# Shaping a minibinder against a carboxymuconolactone decarboxylase-like protein

The target was a bacterial protein containing a carboxymuconolactone decarboxylase-like domain. Its binding site was a helical surface on which aromatic and small side chains lay among charged ones.

Target sequence: MEYKEVAKKTINHLYSAHASIRTSGIDPQIIALAELYVSQINGCAYCCAFHAHELRDMGLSQEVIDKIPGYKHSNAFSKKQQLALELAEAVTFLSDKIETVKAHLAEYFSEREIVELTTSISLMGALNRLRITVGDKS

Starting sequence of the 72-residue minibinder: MTFEEFLRRARSIERRVIENRDDGFILMKLEFEFLLLKEEARAEGLSEEELQEGRKIFKRAIKYIYDYAINQ

Structure prediction before any mutation:
């Protein structure tokens, strides 16, 4: 049974929100990077493959993509990329570091960009969980 | 793959994006199909400039359905 057909309207709204974020004007590489890391944390194989292909299409090397789980100890990431990965981690785990990370993001991202990025991270977590819980294995 | 074949496949994806504008799950699958198409085209020798023409087609379709949804 295909979960998107059982609850079609609700599932379509979630995927439409994902599309809206990607057309919002925020740097799509930053979004794809954060979403890949969320997907890696949550273990969603389909989403990991999708976002890895996105990042390669945007010009990130596979070597850099492979370093994402170890970003804290790598010099391969710009400050904006590091902050996006920190936010992805903090939001996904609901870490007590969220306010500190958000304050650091404000130095590099507008208020709108912070909301869009946080929304992207939260939504990707939901989409990951749906595929894992009620989706078909990939 | 020739550039014309690449564009034909990109336009096939565009048509299906528009036809499925109300199905965000299918739209995501079509985006993945386009990513794989670009990767195939690059491996077969198309230039980044040629790939960019395909990206314009896909972006146009996504912008069209986004603008349509806002005006509903």
């Amino acid at each position: 049974m295909e979960y998107k057909e059982v609850a079609k309207k609700t599932i379509n709204h979630l995927y439409s929100a994902h599309a809206s974020i990607r057309t919002s004007g925020i740097d799509p590489q930053i979004i794809a990077l954060a979403e890949l890391y969320v997907s890696q944390i949550n273990g969603c194989a389909y989403c990991c493959a999708f976002h890895a292909h996105e990042l390669r299409d945007m010009g990130l090397s596979q070597e850099v993509i492979d370093k994402i789980p170890g970003y804290k100890h790598s010099n391969a990431f710009s400050k904006k990329q590091q902050l996006a990965l920190e936010l992805a981690e903090a939001v996904t785990f609901l870490s007590d570091k969220i306010e500190t990370v958000k304050a650091h993001l404000a130095e590099y991202f507008s208020e709108r960009e912070i909301v869009e990025l946080t929304t992207s991270i939260s939504l990707m977590g939901a989409l990951n969980r749906l595929r894992i819980t009620v989706g078909d294995k990939s | 793959m020739t550039f014309e074949e690449f564009l034909r496949r990109a336009r096939s994806i565009e048509r299906r994006v528009i036809e499925n504008r109300d199905d965000g799950f299918i739209l995501m699958k079509l985006e993945f199909e386009f990513l794989l198409l670009k990767e195939e085209a690059r491996a077969e020798g198309l230039s980044e400039e040629e790939l960019q023409e395909g990206r314009k087609i896909f972006k146009r379709a996504i912008k069209y359905i986004y603008d349509y949804a806002i005006n509903q």

All structures and binding effects described here were predicted by computation, and none was measured.

The binder's second helix initially lay across target Y15, H18, Y46, F50 and H53. The loop before it approached target K4, E5 and N12, and its far end met target R56 and D57. Each variant was made from, and compared with, the best binder so far, called the parent.

## The two ends of helix 2 and their neighbors

As a result of G24L and K38H, predicted affinity decreased. In the parent, the backbone of binder G24 hydrogen-bonded to target N12, and binder K38 formed a salt bridge with target D57. Leucine may have crowded a close backbone approach, while a mostly neutral histidine would replace lysine's charge poorly. The variant could not be placed reliably, so both explanations remained inferences.

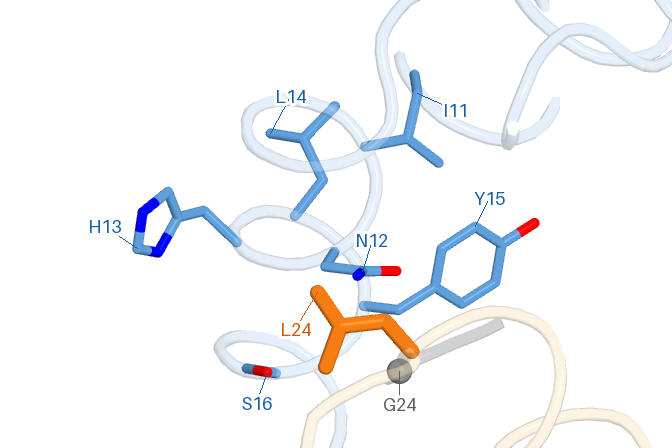
G24L overlaid on the parent's pose near target N12 and Y15, with the old side chain gray, the new one orange and target residues blue. In every panel, a dashed line is a polar contact in that particular model; some don't hold up in repeat predictions, and the text doesn't count them.

With D23E and G24N, the binder's modeled hold on the target was about the same, and the parent was kept. Binder D23 had paired with target K4 while lying near the like charge of target E5. Glutamate preserved that charge, and asparagine was apparently tolerated at position 24 in this combination, although the new contacts were uncertain.

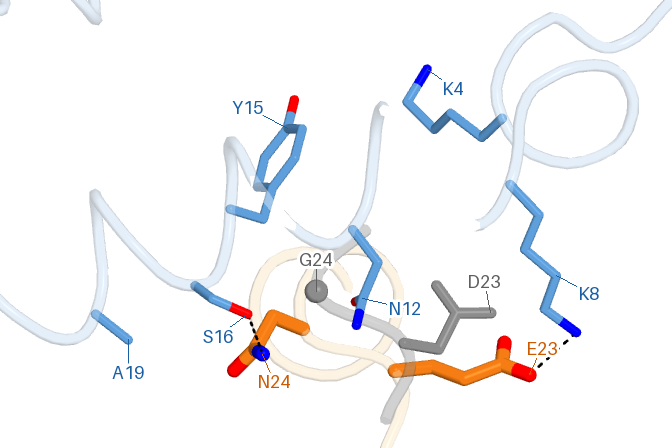
D23E and G24N beside target K4, K8, N12 and Y15.

The pairing of G24M and K38E appeared to hurt predicted binding. No dependable arrangement emerged, but glutamate would be expected to repel target D57, which lysine had attracted. Methionine also added bulk near target N12, and the two effects could not be separated.

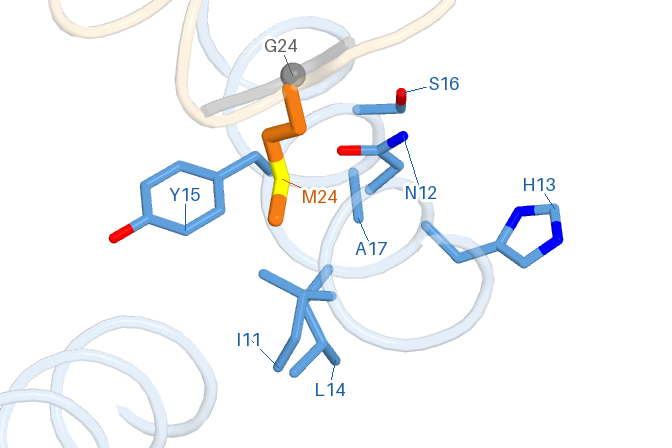
G24M overlaid on the parent's pose near target I11, N12 and Y15.

After R55H, the computed affinity was lower. Binder R55 had reached from helix 3 to form a salt bridge with target D57. Histidine, shorter and usually uncharged, probably could not maintain it, though the variant's geometry was unresolved.

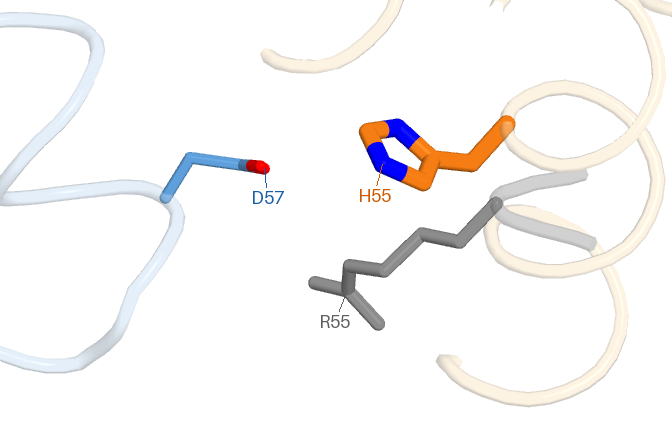
R55H beside target D57.

## The central face of helix 2

Modeling suggested that, upon F32V, the binder lost affinity for the target. The ring of binder F32 had rested against target Y46, A49, F50 and H53. The new complex was poorly defined, but valine was probably too small to span this largely aromatic patch.

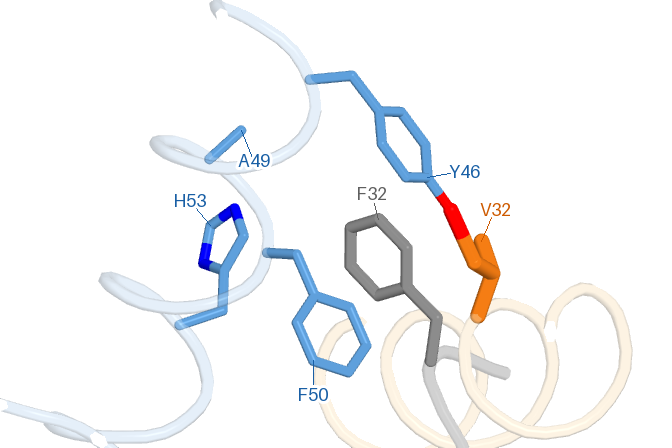
F32V among target Y46, A49, F50 and H53.

When it came to M28T and L36N, predicted binding got worse. Binder M28 had nestled against target Y15, H18 and F50, and binder L36 against target H53. Both replacements were more polar and plausibly covered these rings less well. With no trustworthy structure and both changed together, neither could be singled out.

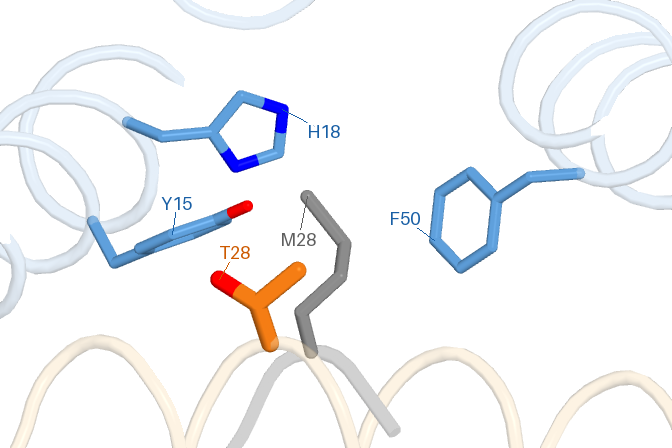
M28T near target Y15, H18 and F50.

As a result of M28I and F32L, expected affinity fell, and the binder's position became uncertain. Both side chains remained hydrophobic, which suggested that the patch around target F50 also required a particular shape. Isoleucine lacked methionine's flexible reach, and leucine lacked phenylalanine's flat face.

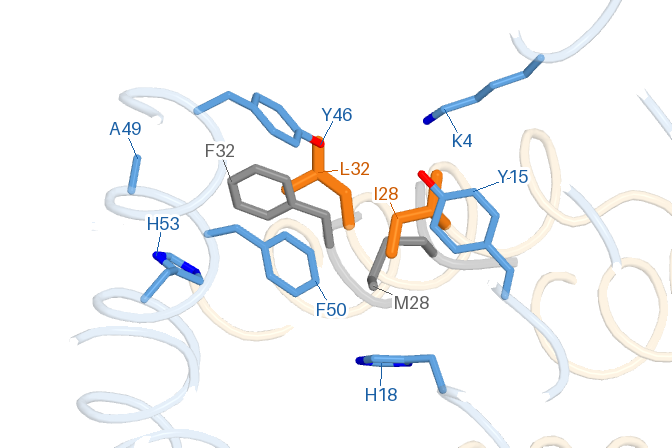
M28I and F32L with target Y15, H18, Y46, F50 and H53.

## The charged flanks of helix 2

With E31K and D67N, the binder's predicted hold tightened, and this variant replaced the starting design as the parent. Binder E31 had lain against target F50, close to the negative charge of target E54. Lysine kept the ring contact and formed a salt bridge with that glutamate, despite sitting near positive target R22. Binder residue 67 made no lasting contact in either form, so the charge reversal was the likelier cause, though it was not tested alone. Elsewhere, binder Y66 settled against target A19 and R22, while binder R42 lost its bridge to target D57.

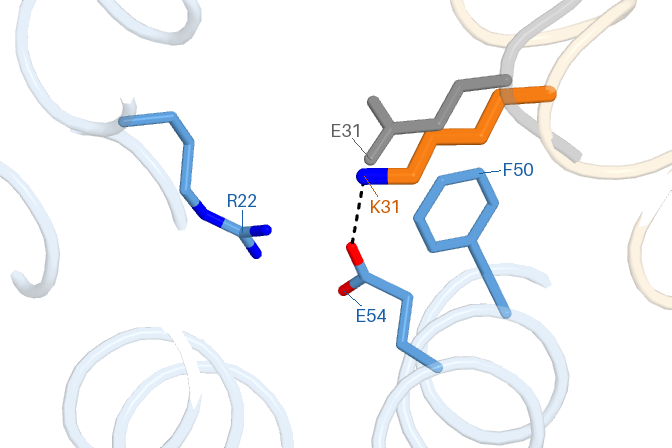
E31K with target R22, F50 and E54.

The mutation E39R seemed to hurt modeled binding severely. Binder E39 had leaned on and hydrogen-bonded to target H53 while pairing with target R56. The variant had no reliable placement, but arginine presumably turned that attraction into repulsion.

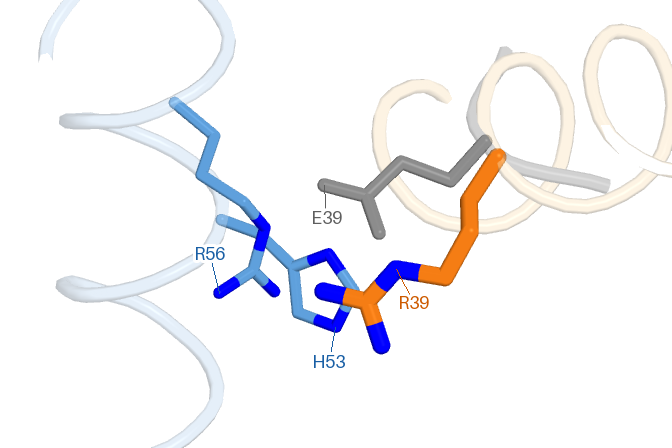
E39R overlaid on the parent's pose beside target H53 and R56.

## Helix 3 and the C-terminal tail

After Y66M, the predicted affinity was lower. Binder Y66 had covered target A19, R22 and T23, whereas methionine found no persistent partner. Binder M28 and L35 gained contact with target F50, but this apparently did not repay the loss of the broad ring.

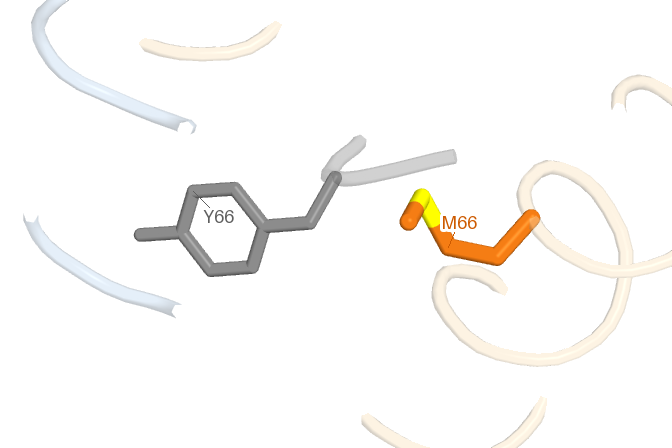
Y66M with the parent overlaid on the new pose and no target residue near enough to draw.

Modeling suggested that, upon Y66S and A69Y, the binder lost a great deal of affinity. Binder A69 had fitted closely against target S16, A19 and S20, where tyrosine may have been too large, while serine removed the ring at binder position 66. The complex was too uncertain to confirm either explanation.

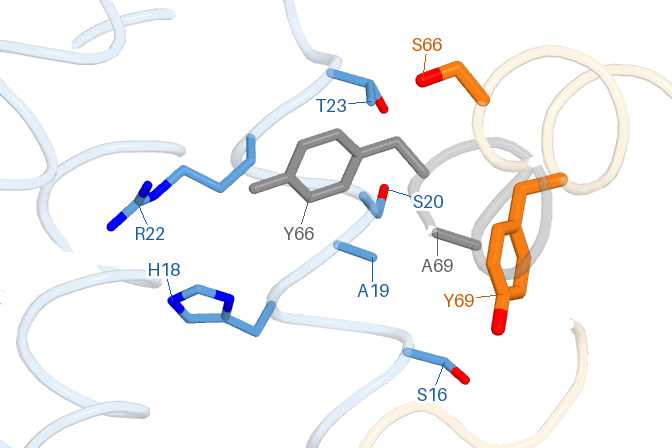
Y66S and A69Y facing target S16, A19, S20, R22 and T23.

In the case of Q72N, computed binding got worse. Binder Q72 had only grazed target S16, and the shorter asparagine made no stable contact. So small a local change hardly explained the result, although binder Y66 also lost its packing against target A19 and R22.

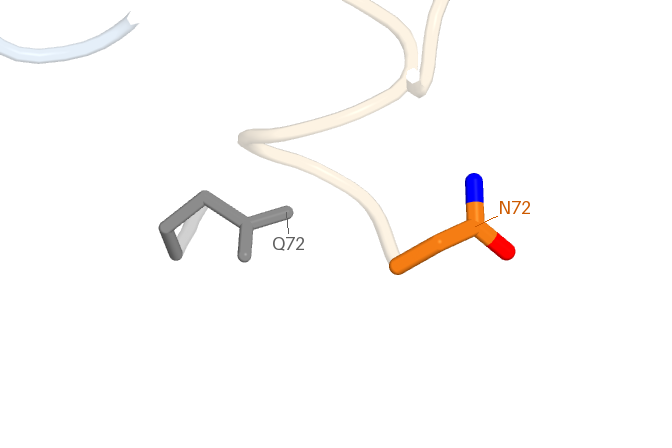
Q72N with the parent overlaid on the new pose and no target residue within drawing range.

As a result of A69L, predicted affinity increased, and the mutation was carried forward. Leucine packed against target A19 alone, where alanine had also touched target S16 and S20. The larger aliphatic group may have buried the target's methyl group more fully. Farther away, the backbones of binder D22 and G24 regained hydrogen bonds to target N12, suggesting better seating overall.

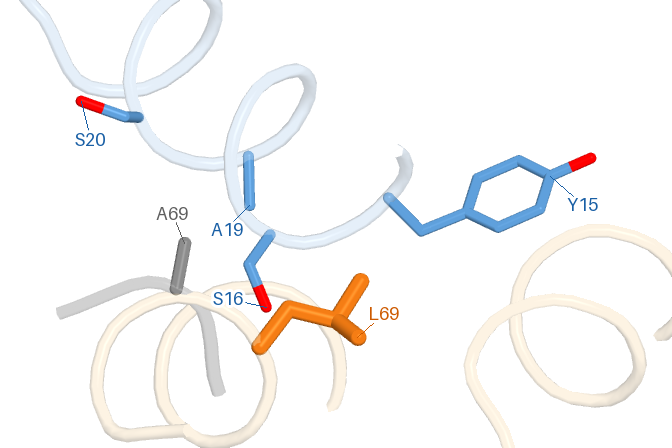
A69L near target Y15, S16, A19 and S20.

## The entry loop and first turns of helix 2

With D23T and E39S, the modeled hold on the target loosened. Threonine removed a negative charge near target E5 and lay against target K8 and N12. Serine, however, only brushed target H53, giving up the hydrogen bond to it and the salt bridge to target R56. That loss probably outweighed any benefit in the loop, consistent with the result for E39R.

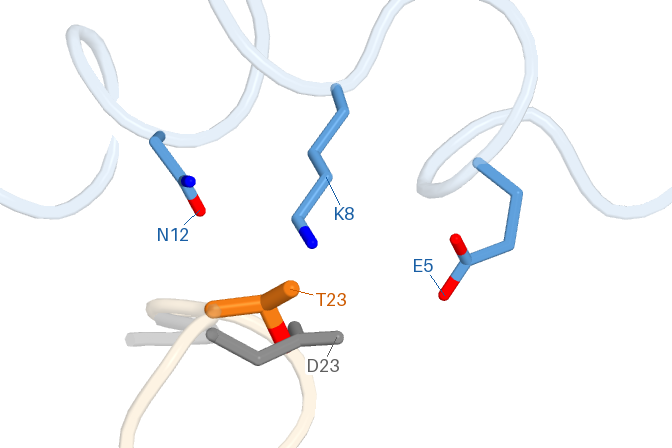
D23T beside target E5, K8 and N12.

Together, I26T and K29E appeared to help predicted binding, and both entered the parent. Binder I26 had made no sustained contact, whereas threonine hydrogen-bonded to target K4. Binder K29 had skimmed target Y46, and glutamate lightly touched target R131 as well. A hydroxyl and a negative charge both plausibly suited this basic corner, but their shares of the gain were unknown.

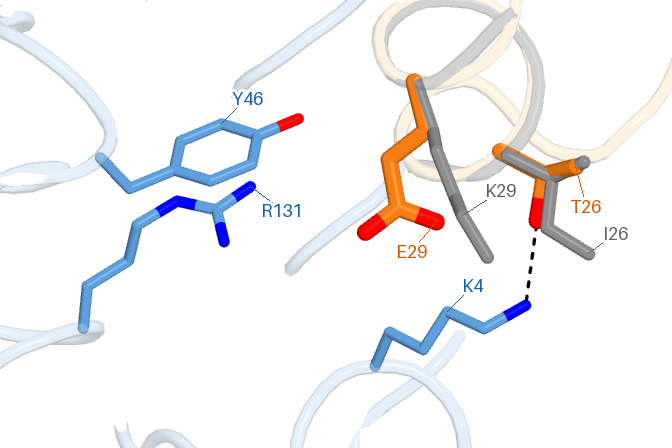
I26T and K29E with target K4, Y46 and R131.

After F25V, the expected affinity was higher, and the variant became the parent. Binder F25 had contacted target Y3, K4, I11, Y15 and R131, of which valine retained Y3, K4 and Y15. Binder E29 now formed a salt bridge with target R131, binder D22 paired with target K8, and binder M28 reached target F50. Removing the ring may have made room for these neighbors to engage.

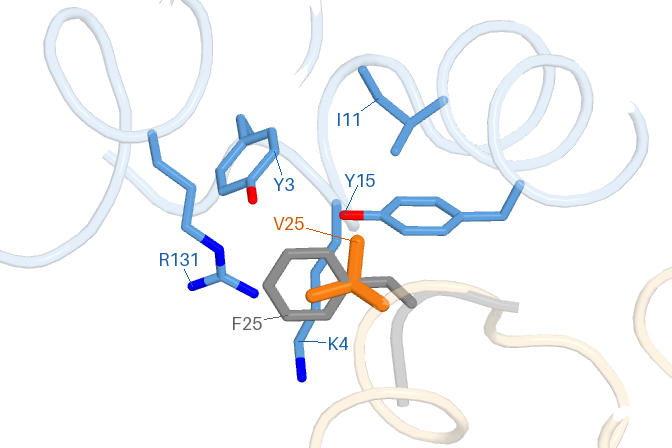
F25V among target Y3, K4, I11, Y15 and R131.

Modeling suggested that, upon M28V, the binder's affinity dropped sharply. Valine still touched target Y15 and F50 but no longer reached target H18. Binder Y66 also lost its hydrogen bond to that histidine, and binder Q72 let go of target N12. Like threonine and isoleucine before it, valine branched close to the backbone, which pointed to a need for methionine's long, unbranched chain.

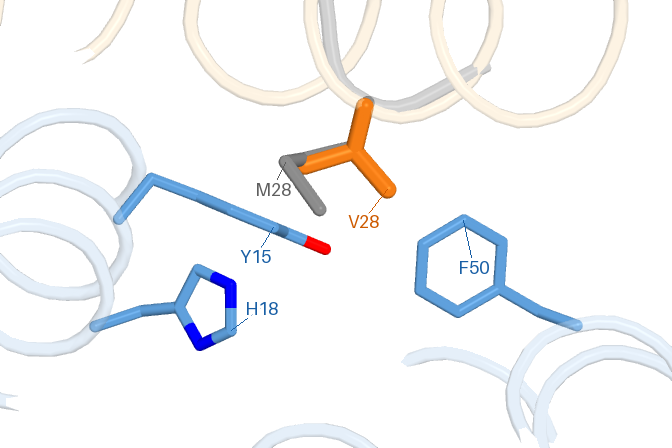
M28V with target Y15, H18 and F50.

## The interface as a whole

The best design carried F25V, I26T, K29E, E31K, D67N and A69L. It was predicted to bind far better than the start, and its interface was modeled with confidence.

Final sequence: MTFEEFLRRARSIERRVIENRDDGVTLMELKFEFLLLKEEARAEGLSEEELQEGRKIFKRAIKYIYNYLINQ

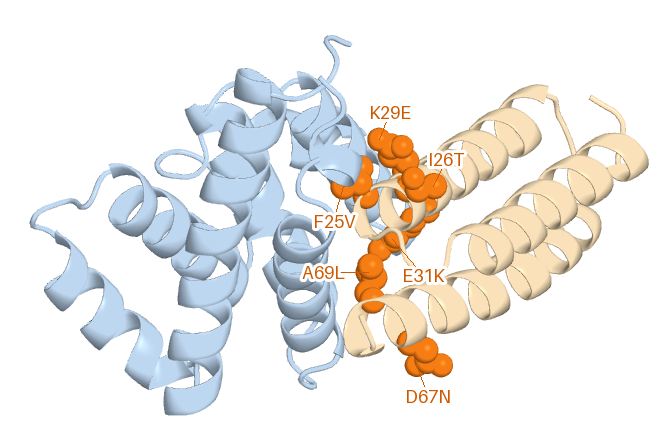
The final complex, with the target pale blue, the binder pale orange and side chains that differ from the start shown as orange spheres.

The predictions favored a closely fitted hydrophobic center, with a long, flexible methionine at binder position 28 and phenylalanine at 32 against the target's aromatic residues. On helix 3, they favored tyrosine at 66 and leucine at 69 around target A19, followed by glutamine at 72 in the tail. At binder position 25, compact valine was preferred to phenylalanine.

Around this center, they favored complementary polar groups: binder K31 opposite target E54, binder K38 opposite target D57, binder E39 beside target H53 and R56, and binder T26 and E29 toward target K4 and R131. Of these, only position 39 was tested alone. The changes to avoid, by these predictions, were branched residues at binder position 28, loss of the rings at 32 or 66, and removal of the charges at 39 or 55. Less certainly, since they came only in pairs, the predictions also disfavored large hydrophobic residues at 24, loss of the positive charge at 38, and a bulky ring at 69.